The starting design was an 89-residue minibinder that laid its β-sheet against the ubiquinone/menaquinone biosynthesis C-methylase UbiE from Paracoccaceae. All structures and binding effects reported here were predicted, and none was measured.

Target sequence: MASAPDLAPSLVTDELDLIRRALPVAGADLLDLGCGDGAMARRLAEAGARVTAVEVSAAPVIDAAVTAIEGRAEALPLADAAFDAVLMLKSLHHVPIAGMEAGLREVARVLRPGGLLFCWEPVFAGPLNDIMRLFHDEQPQRAAALAALHRIIAEGTLEFVDERLFRTRIGFADFADFDRRMLHLPDLPQPVEGALLDQVRQAWDRIAAPRGGQFERLMRLTLARRP

Starting binder sequence: MEKLKLLKPEYHTFDSEEELLKFAKELQNLPEDIDLKNTSSDDYYLTMTDLDDGIFIDLIHKKGRVIAVFAEKKEGNRYKVVVFYTEKV

Here is the predicted structure of the unmutated complex.
């Protein structure tokens, strides 16, 4: 490779900016698929979008401009060609592996022709991940998500637009803050206690404490279009 | 955010995991003796994951060139691979 410009991934301080750069948000029909607590859906609605938010458990969103639906990606209770964009923000890897391709075909179905899928996932790497994987190893889920996404693109169900890396910051004040935020997630395979907690604390002391509990997390954005 | 230009995917077929791993090393200009399954490097993030229907290899150079290699295991252990490239602009 000849001399090339600096390839370092950009630091993104506000993920909404990634969406705004790719499509006009005001007036758009948007699906936030796997919306979590609805924070991004609310911000999109405040920016003028008509937002539908879907999550598998309990409707999380409290905003008059957001339509919240309990549902699964594999069989969305939504009409064909209803959305200008679908957002799967750190959510595809939570779809059961056997259903990921079905979920992506549902994304294609609910998108209007020319509509966009935003899919971004944390890269399974880095110092924070070295701590997290001790109790929440998502390597198979993250690999399966990327494989499913690329298969759907390769078969032509969705058309490749762009794939890039970006960095985000995530930080914890101390181990107690990390414990509250990360060691009690509902999808953990087992409680983090006893010897496992000791192992996590030792990894925290070795990895996080020298960093003051501050990390940059590498993210992969895939942008695809419904043909 | 417009630092990378998309390229169309490439398709490859390999008869063995060894050939697939050699391809991955050549693609990223990695040393021949690097062990992709057990590599930890300041310059690279590498994951290699066995899936029910294939092997997923995600090899990321820390300076932003991203390569995702999915190898689908087919008939008689052949590997069908799709590779997505990006090009810095």
């Amino acid at each position: 490779m000849a001399s090339a410009p600096d390839l370092a991934p950009s630091l993104v301080t506000d993920e909404l900016d990634l969406i705004r750069r790719a499509l006009p948000v005001a007036g758009a029909d948007l699906l936030d698929l796997g919306c979590g607590d609805g924070a991004m859906a609310r911000r999109l609605a405040e920016a003028g979008a008509r937002v539908t938010a879907v999550e598998v458990s309990a409707a999380p969103v409290i905003d008059a401009a957001v339509t919240a639906i309990e549902g699964r990606a594999e069989a969305l209770p939504l009409a064909d060609a209803a959305f200008d964009a679908v957002l799967m923000l750190k959510s595809l890897h939570h779809v059961p592996i056997a259903g990921m391709e079905a979920g992506l075909r549902e994304v294609a179905r609910v998108l209007r022709p020319g509509g966009l899928l935003f899919c971004w996932e944390p890269v399974f790497a880095g110092p924070l991940n070295d701590i997290m994987r001790l109790f929440h190893d998502e390597q198979p889920q993250r690999a399966a998500a990327l494989a499913a996404l690329h298969r759907i693109i390769a078969e032509g169900t969705l058309e490749f637009v762009d794939e890039r890396l970006f960095r985000t910051r995530i930080g914890f004040a101390d181990f107690a803050d990390f414990d509250r935020r990360m060691l009690h997630l509902p999808d953990l395979p087992q409680p983090v206690e006893g010897a496992l907690l000791d192992q996590v604390r030792q990894a925290w002391d070795r990895i996080a404490a020298p960093r003051g509990g501050q990390f940059e997390r590498l993210m992969r954005l895939t942008l695809a279009r419904r043909p | 955010m417009e630092k990378l230009k998309l390229l169309k995917p490439e398709y490859h077929t390999f008869d063995s995991e060894e050939e697939l791993l050699k391809f991955a090393k050549e693609l990223q200009n990695l040393p021949e003796d690097i062990d992709l399954k057990n590599t930890s490097s300041d310059d690279y993030y590498l994951t290699m994951t066995d899936l029910d229907d294939g092997i997923f290899i995600d090899l990321i150079h820390k300076k932003g060139r991203v390569i995702a290699v999915f190898a689908e295991k087919k008939e008689g252990n052949r590997y069908k691979v799709v590779v997505f490239y990006t090009e810095k602009v």

The binder's Thr49, Leu51, Phe56, Phe70 and Phe84 covered the target helix running from Gln139 to Ala154, while Asp53 and Asp58 formed salt bridges with target Arg151 and Arg220. Near the binder's N-terminus, Met1 met target Leu18 and Arg164, and Leu6 rested on target Phe160. This design was the first baseline, the standard each candidate had to beat.

Asp58Ser with Arg65Tyr rendered the binder less potent in predicted binding. Asp58, on strand 5, had paired with target Arg220, whereas Arg65 had no lasting contact. The candidate could not be placed reliably. Losing the salt bridge was a plausible cause, though the swaps were not separated.

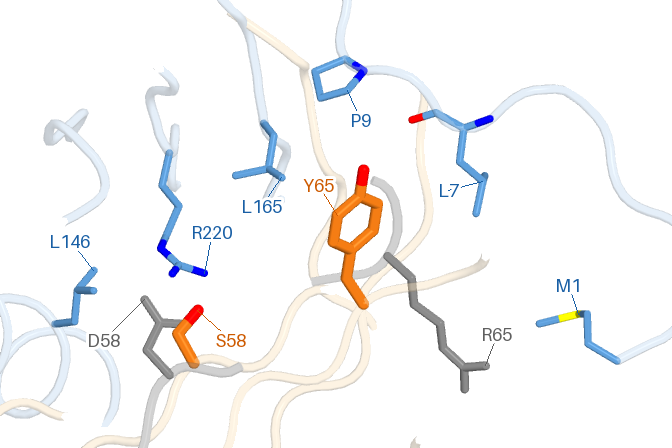
Asp58Ser and Arg65Tyr overlaid on the baseline pose near target Leu165 and Arg220, with old side chains gray, new ones orange and target residues blue. Throughout, dashed lines are the polar contacts of just the one model drawn; the text goes by what most predictions agree on, which may be fewer bonds.

Predicted binding after Leu51Val deteriorated. Leu51, on strand 4, had leaned on target Ala144, and with valine no dependable pose emerged. Alanine protrudes little from a helix, so the shorter side chain may have failed to reach it.

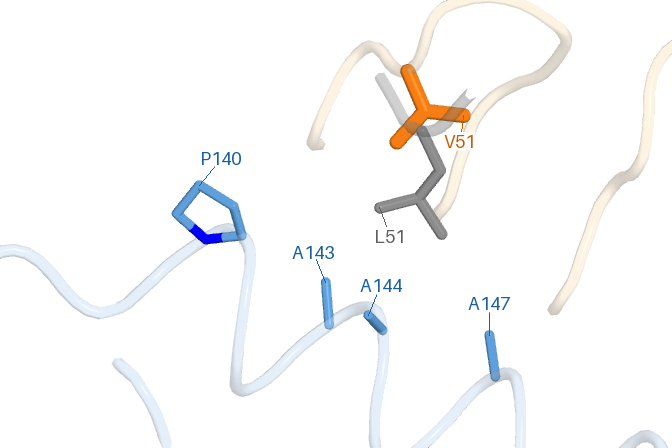
Leu51Val overlaid on the baseline pose beside target Pro140, Ala143, Ala144 and Ala147.

According to the structural model, Leu6Ile with Asp58Glu decreased binding, leaving the pose uncertain. Both swaps preserved chemical character, but isoleucine branches closer to the backbone and glutamate is longer. Either could have disturbed a close fit, of Leu6 to target Phe160 or of Asp58 to target Arg220.

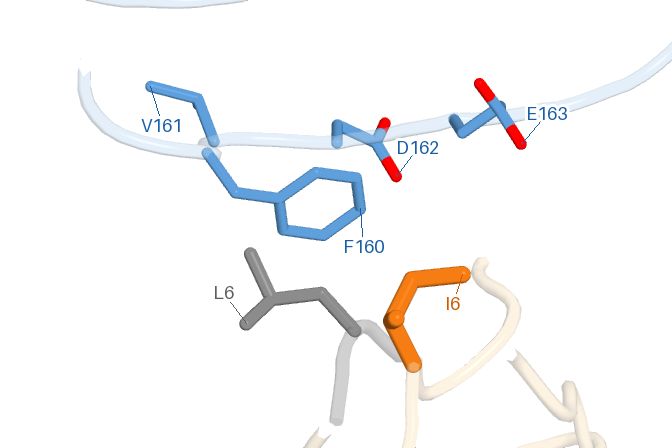
Leu6Ile beside target Phe160, Val161, Asp162 and Glu163.

Leu51Val with Phe56Leu appeared to impair predicted binding, again without a trustworthy pose. Phe56 had spread its ring over target Ala143, Leu146 and Ala147. Since Leu51Val had already hurt alone, this showed only that leucine at 56 did not rescue it.

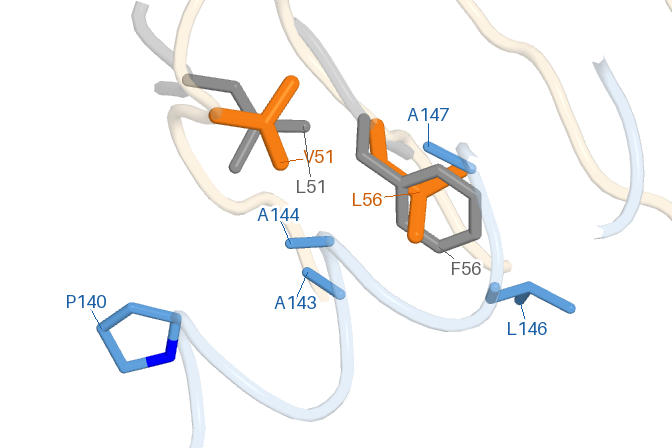
Phe56Leu and Leu51Val against target Pro140, Ala143, Ala144, Leu146 and Ala147.

With Thr47Ser, the binder's engagement with the target was expected to be enhanced. Thr47, on strand 4, had pressed against target Phe124, while serine only grazed Gln139. Elsewhere, binder Leu4 gained packing on target Leu7, and Lys63 formed a backbone hydrogen bond with that same residue. Removing a methyl group may have let the binder settle differently, as the local contacts did not explain the gain. This became the baseline.

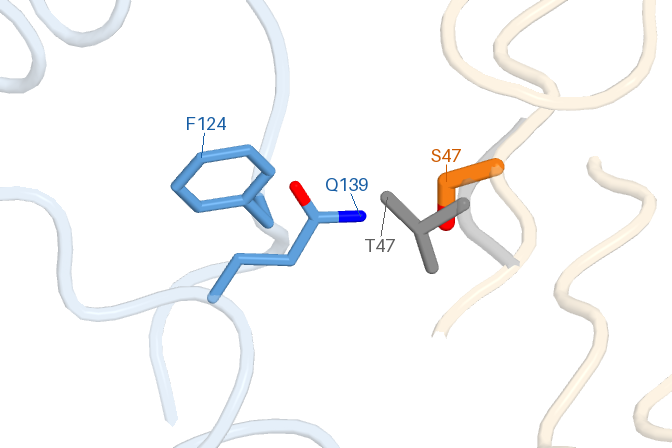
Thr47Ser near target Phe124 and Gln139.

The Leu4Phe and Lys62Ser candidate was judged a greatly impaired binder in the prediction. Leu4, on strand 1, had touched target Leu7, and the loop residue Lys62 had skimmed Leu7, Ala8 and Pro9. With no credible pose to inspect, neither swap could be singled out.

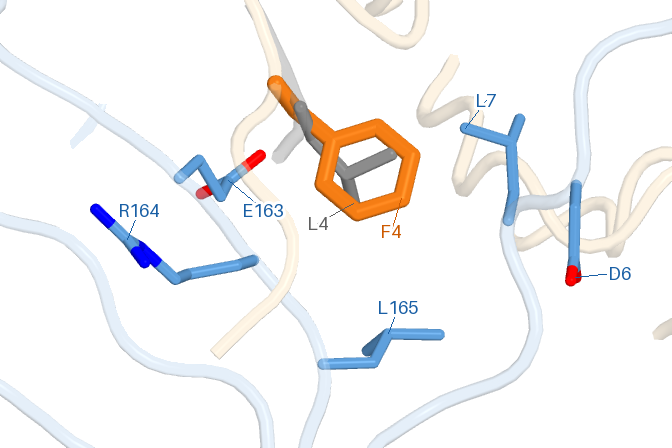
Leu4Phe overlaid on the baseline pose among target Asp6, Leu7, Glu163, Arg164 and Leu165.

Glu2Val with Ala68Asn made the binder more potent in predicted binding. Glu2 had scarcely reached target Leu7. Valine, which is hydrophobic and suits strands, packed against Leu7 and Pro9 and made a backbone hydrogen bond with Leu165. On strand 6, Asn68 hydrogen-bonded to target His150, where alanine had made no consistent contact.

Binder Lys3 also gained a salt bridge with target Asp162, and Met1 a backbone hydrogen bond to Ser10. Leu4 left target Leu7 and lay along Glu163 and Leu165, while Lys63 lost its backbone bond and Val66 its packing on Leu165. Either swap could have driven the gain, and both entered the baseline.

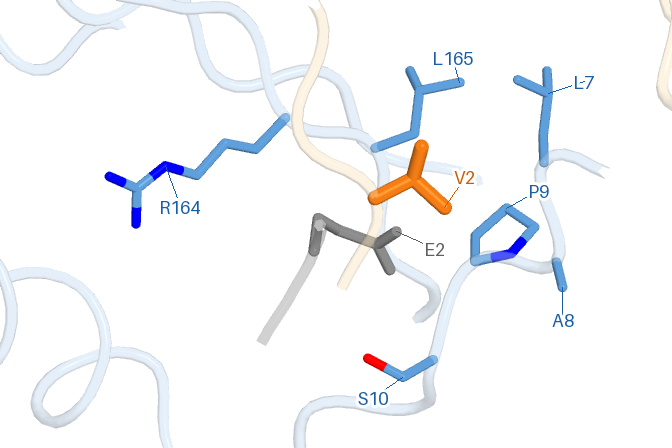
Glu2Val beside target Leu7, Ala8, Pro9, Ser10, Arg164 and Leu165.

Modelled binding after Phe56Leu and Lys63Leu deteriorated sharply. Leu56 kept the contacts with target Ala143 and Leu146 and also reached Ala147, so there was no obvious local loss. Lys63 had rested against target Asp6, but leucine only brushed Ala4 and Leu7. Binder Val2 also let go of Leu7, and Lys3 of Asp162. A loosened strand 1 may have explained the drop, whichever swap caused it.

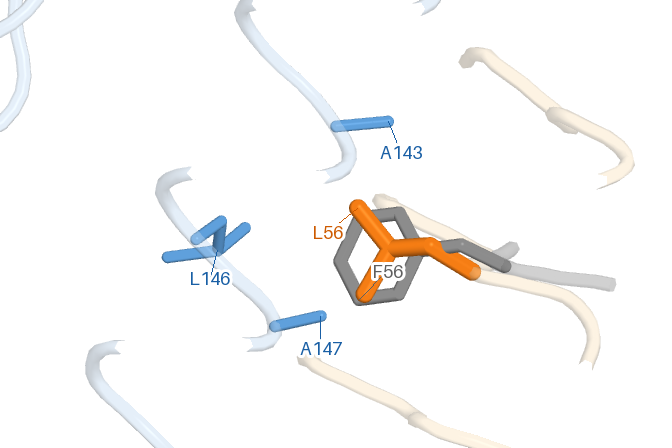
Phe56Leu against target Ala143, Leu146 and Ala147.

In the structural model, Lys3Asp with Gln28Met greatly decreased binding. Lys3 had bridged to target Asp162 despite the nearby positive charge of Arg164, and aspartate held no stable contact. Position 28, on the binder's helix, stayed off the target before and after. The pose shifted, pulling binder Met1 from Ser10, Leu18 and Arg164, and new packing by binder Leu6, Leu7 and Val66 did not compensate. The charge reversal beside Asp162 was the likelier cause.

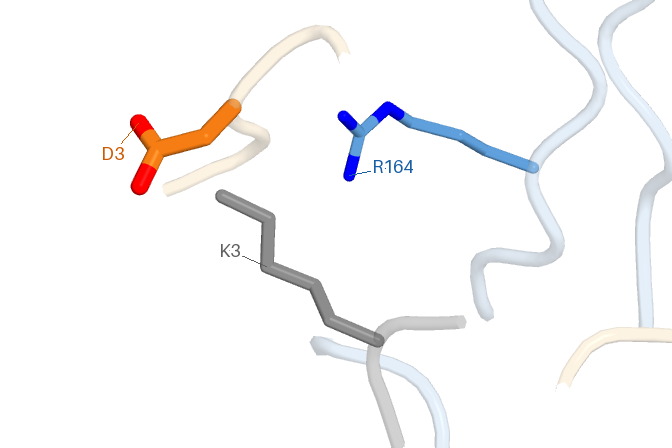
Lys3Asp near target Arg164, with the old binder overlaid on the new pose.

Leu4Val with Leu51Arg appeared to impair predicted binding severely, and no convincing pose remained. Leu4 had hydrogen-bonded to the backbone of target Glu163 and packed on Glu163 and Leu165. Valine offered less reach there, while Arg51 brought a long, charged side chain to the nonpolar spot at target Ala144. Either could have been costly.

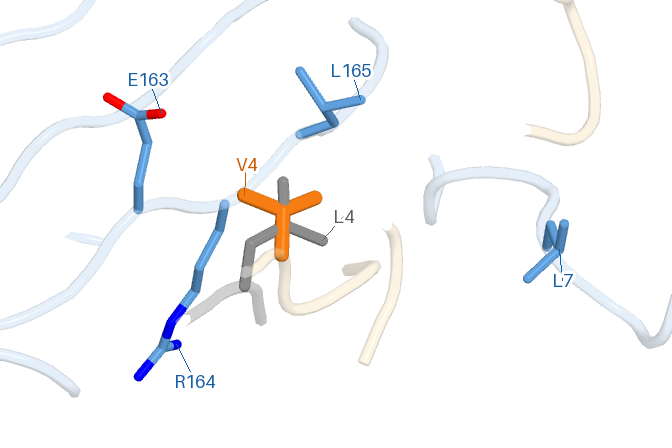
Leu4Val beside target Leu7, Glu163, Arg164 and Leu165.

Once the binder took on Leu6Asn and Asp58Ile, its expected engagement was badly impaired and its placement unresolved. A polar amide replaced the leucine on target Phe160, and a hydrocarbon replaced the charged partner of Arg220. Both looked like chemical mismatches, but their shares could not be told apart.

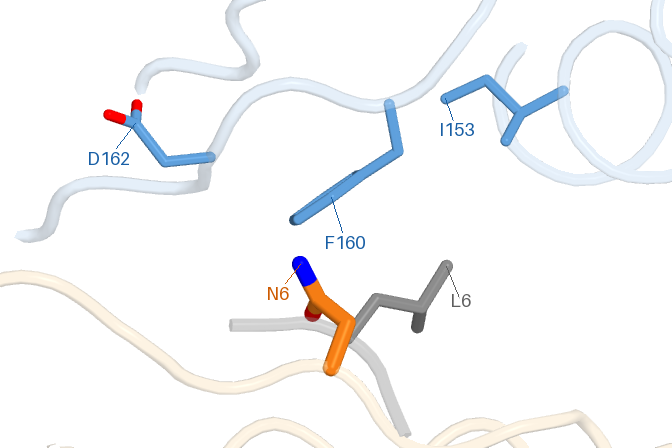
Leu6Asn overlaid on the baseline pose near target Ile153, Phe160 and Asp162.

For the Leu4Phe and Thr86Phe candidate, the computed verdict was a greatly improved binder. Phe4 retained leucine's backbone bond to target Glu163 and its packing on Glu163 and Leu165, and extended to Leu7. On strand 7, Phe86 traded threonine's hydrogen bond with Glu163 for packing against His150, Phe160 and Glu163. Farther away, binder Lys37 and Asn38 gained hydrogen bonds to target Gln139, and Asn38 to the backbone of Phe124.

The rings probably filled space that smaller residues had left open. Leu4Phe had fared poorly with Lys62Ser on an earlier baseline, so its value may have depended on context, and the credit belonged to the pair. Both swaps were carried forward.

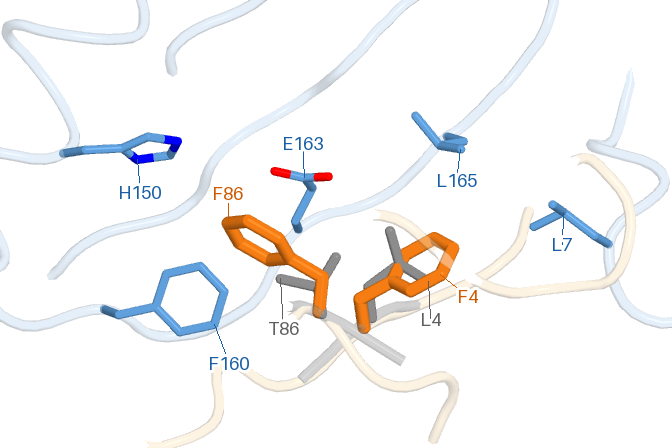
Leu4Phe and Thr86Phe among target Leu7, His150, Phe160, Glu163 and Leu165.

Ser40Glu with Lys63Val left the binder less potent in predicted binding. Position 40, on strand 3, remained marginal, moving from target Ala125 and Gly126 toward Pro127. Val63 packed on target Asp6, Leu7 and Ala8, where lysine had only skirted Ala4 and Leu7. However, binder Lys37 lost its bond to Gln139 and Asn38 its hold on Phe124, which may have outweighed the added packing.

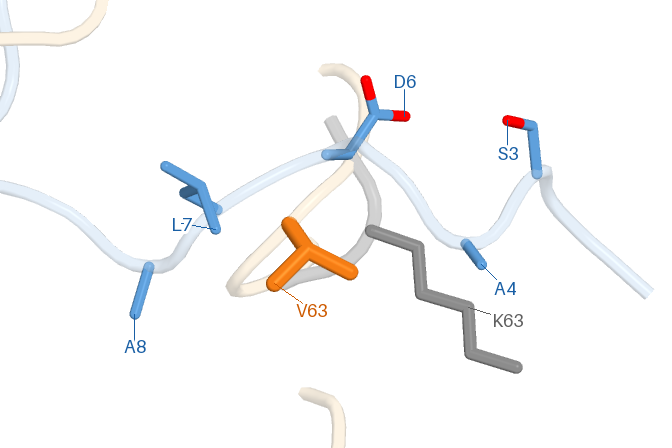
Lys63Val near target Ser3, Ala4, Asp6, Leu7 and Ala8.

Computed binding after Lys63Val alone also deteriorated. Valine made only glancing contact with target Leu7, while binder Asn38 lost its hydrogen bond to Gln139 and Leu51 its contact with Ala143. The swap was therefore unfavorable by itself, though lysine's slight contacts did not show why.

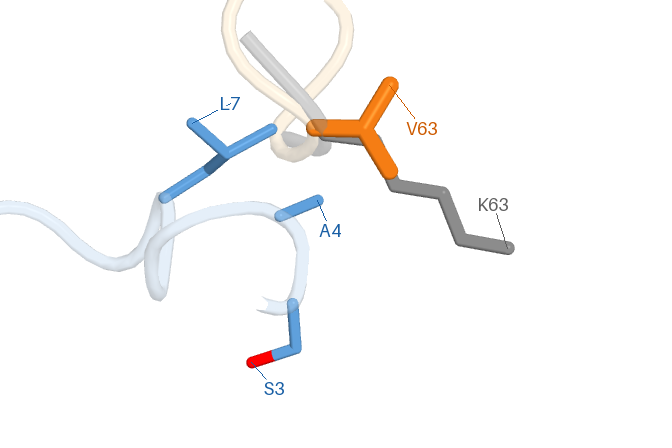
Lys63Val near target Ser3, Ala4 and Leu7.

According to the model, Lys25Arg with Lys63Val decreased binding. Position 25, on the binder's helix, had no regular target contact with either residue. Val63 packed on target Leu7 and binder Ile60 gained Leu218, but Lys37 again parted from Gln139 and Asn38 from Phe124. Lys63Val could have accounted for the result.

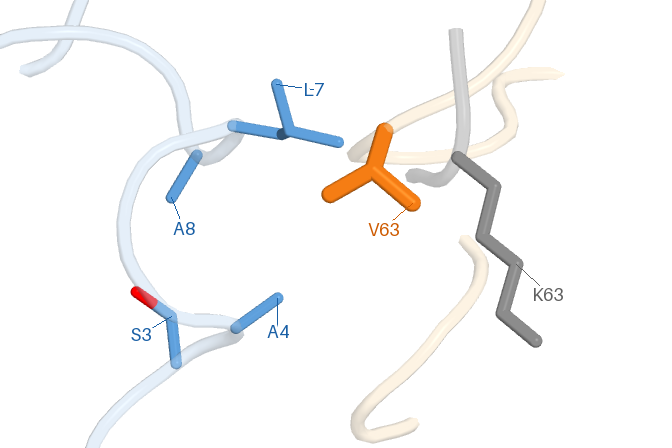
Lys63Val near target Ser3, Ala4, Leu7 and Ala8.

Lys62Ser with Lys63Val appeared to leave predicted binding about unchanged. Ser62 lightly touched target Pro5 and Asp6 as well as Leu7, which lysine had grazed. Val63 made no persistent contact, and binder Asn38 lost its bond to Gln139. Serine may have offset the cost of valine, although the contacts did not reveal how. The baseline stayed.

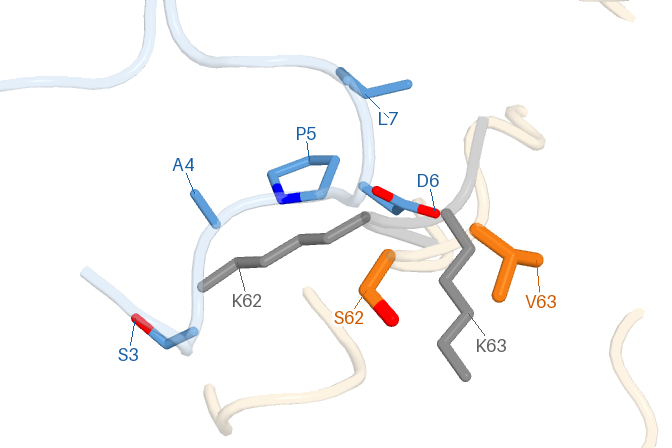
Lys62Ser and Lys63Val beside target Ser3, Ala4, Pro5, Asp6 and Leu7.

The best design overall carried Glu2Val, Leu4Phe, Thr47Ser, Ala68Asn and Thr86Phe. It was predicted to bind far better than the start, with a confidently modelled interface.

Final binder sequence: MVKFKLLKPEYHTFDSEEELLKFAKELQNLPEDIDLKNTSSDDYYLSMTDLDDGIFIDLIHKKGRVINVFAEKKEGNRYKVVVFYFEKV

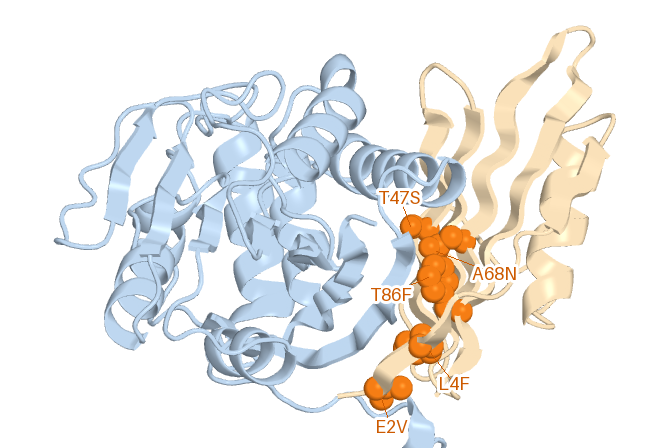
The final complex, with the target pale blue, the binder pale orange and the side chains changed from the start as orange spheres.

The predictions favored a binder whose first strand paired with the target's backbone at Glu163 and Leu165, with hydrophobic Val2 and Phe4 reaching Leu7, a positive Lys3 facing Asp162, and Leu6 on Phe160. Along the target helix, they favored Leu51 and Phe56 over the alanine-rich face, with Asn68 hydrogen-bonding to His150 and Phe86 spanning His150 and Phe160. Small Ser47 was preferred to threonine. Polar contacts completed the interface: Asp58 to target Arg220, Asp53 to Arg151, and Lys37, Asn38, Met48 and Thr49 around Gln139.

The clearest swaps to avoid were Leu51Val and Lys63Val, each predicted to weaken binding alone. Reversing the charge at binder position 3, shrinking Leu4 or Phe56, and replacing Leu6 or Asp58 were also disfavored, though only ever in combination with another swap.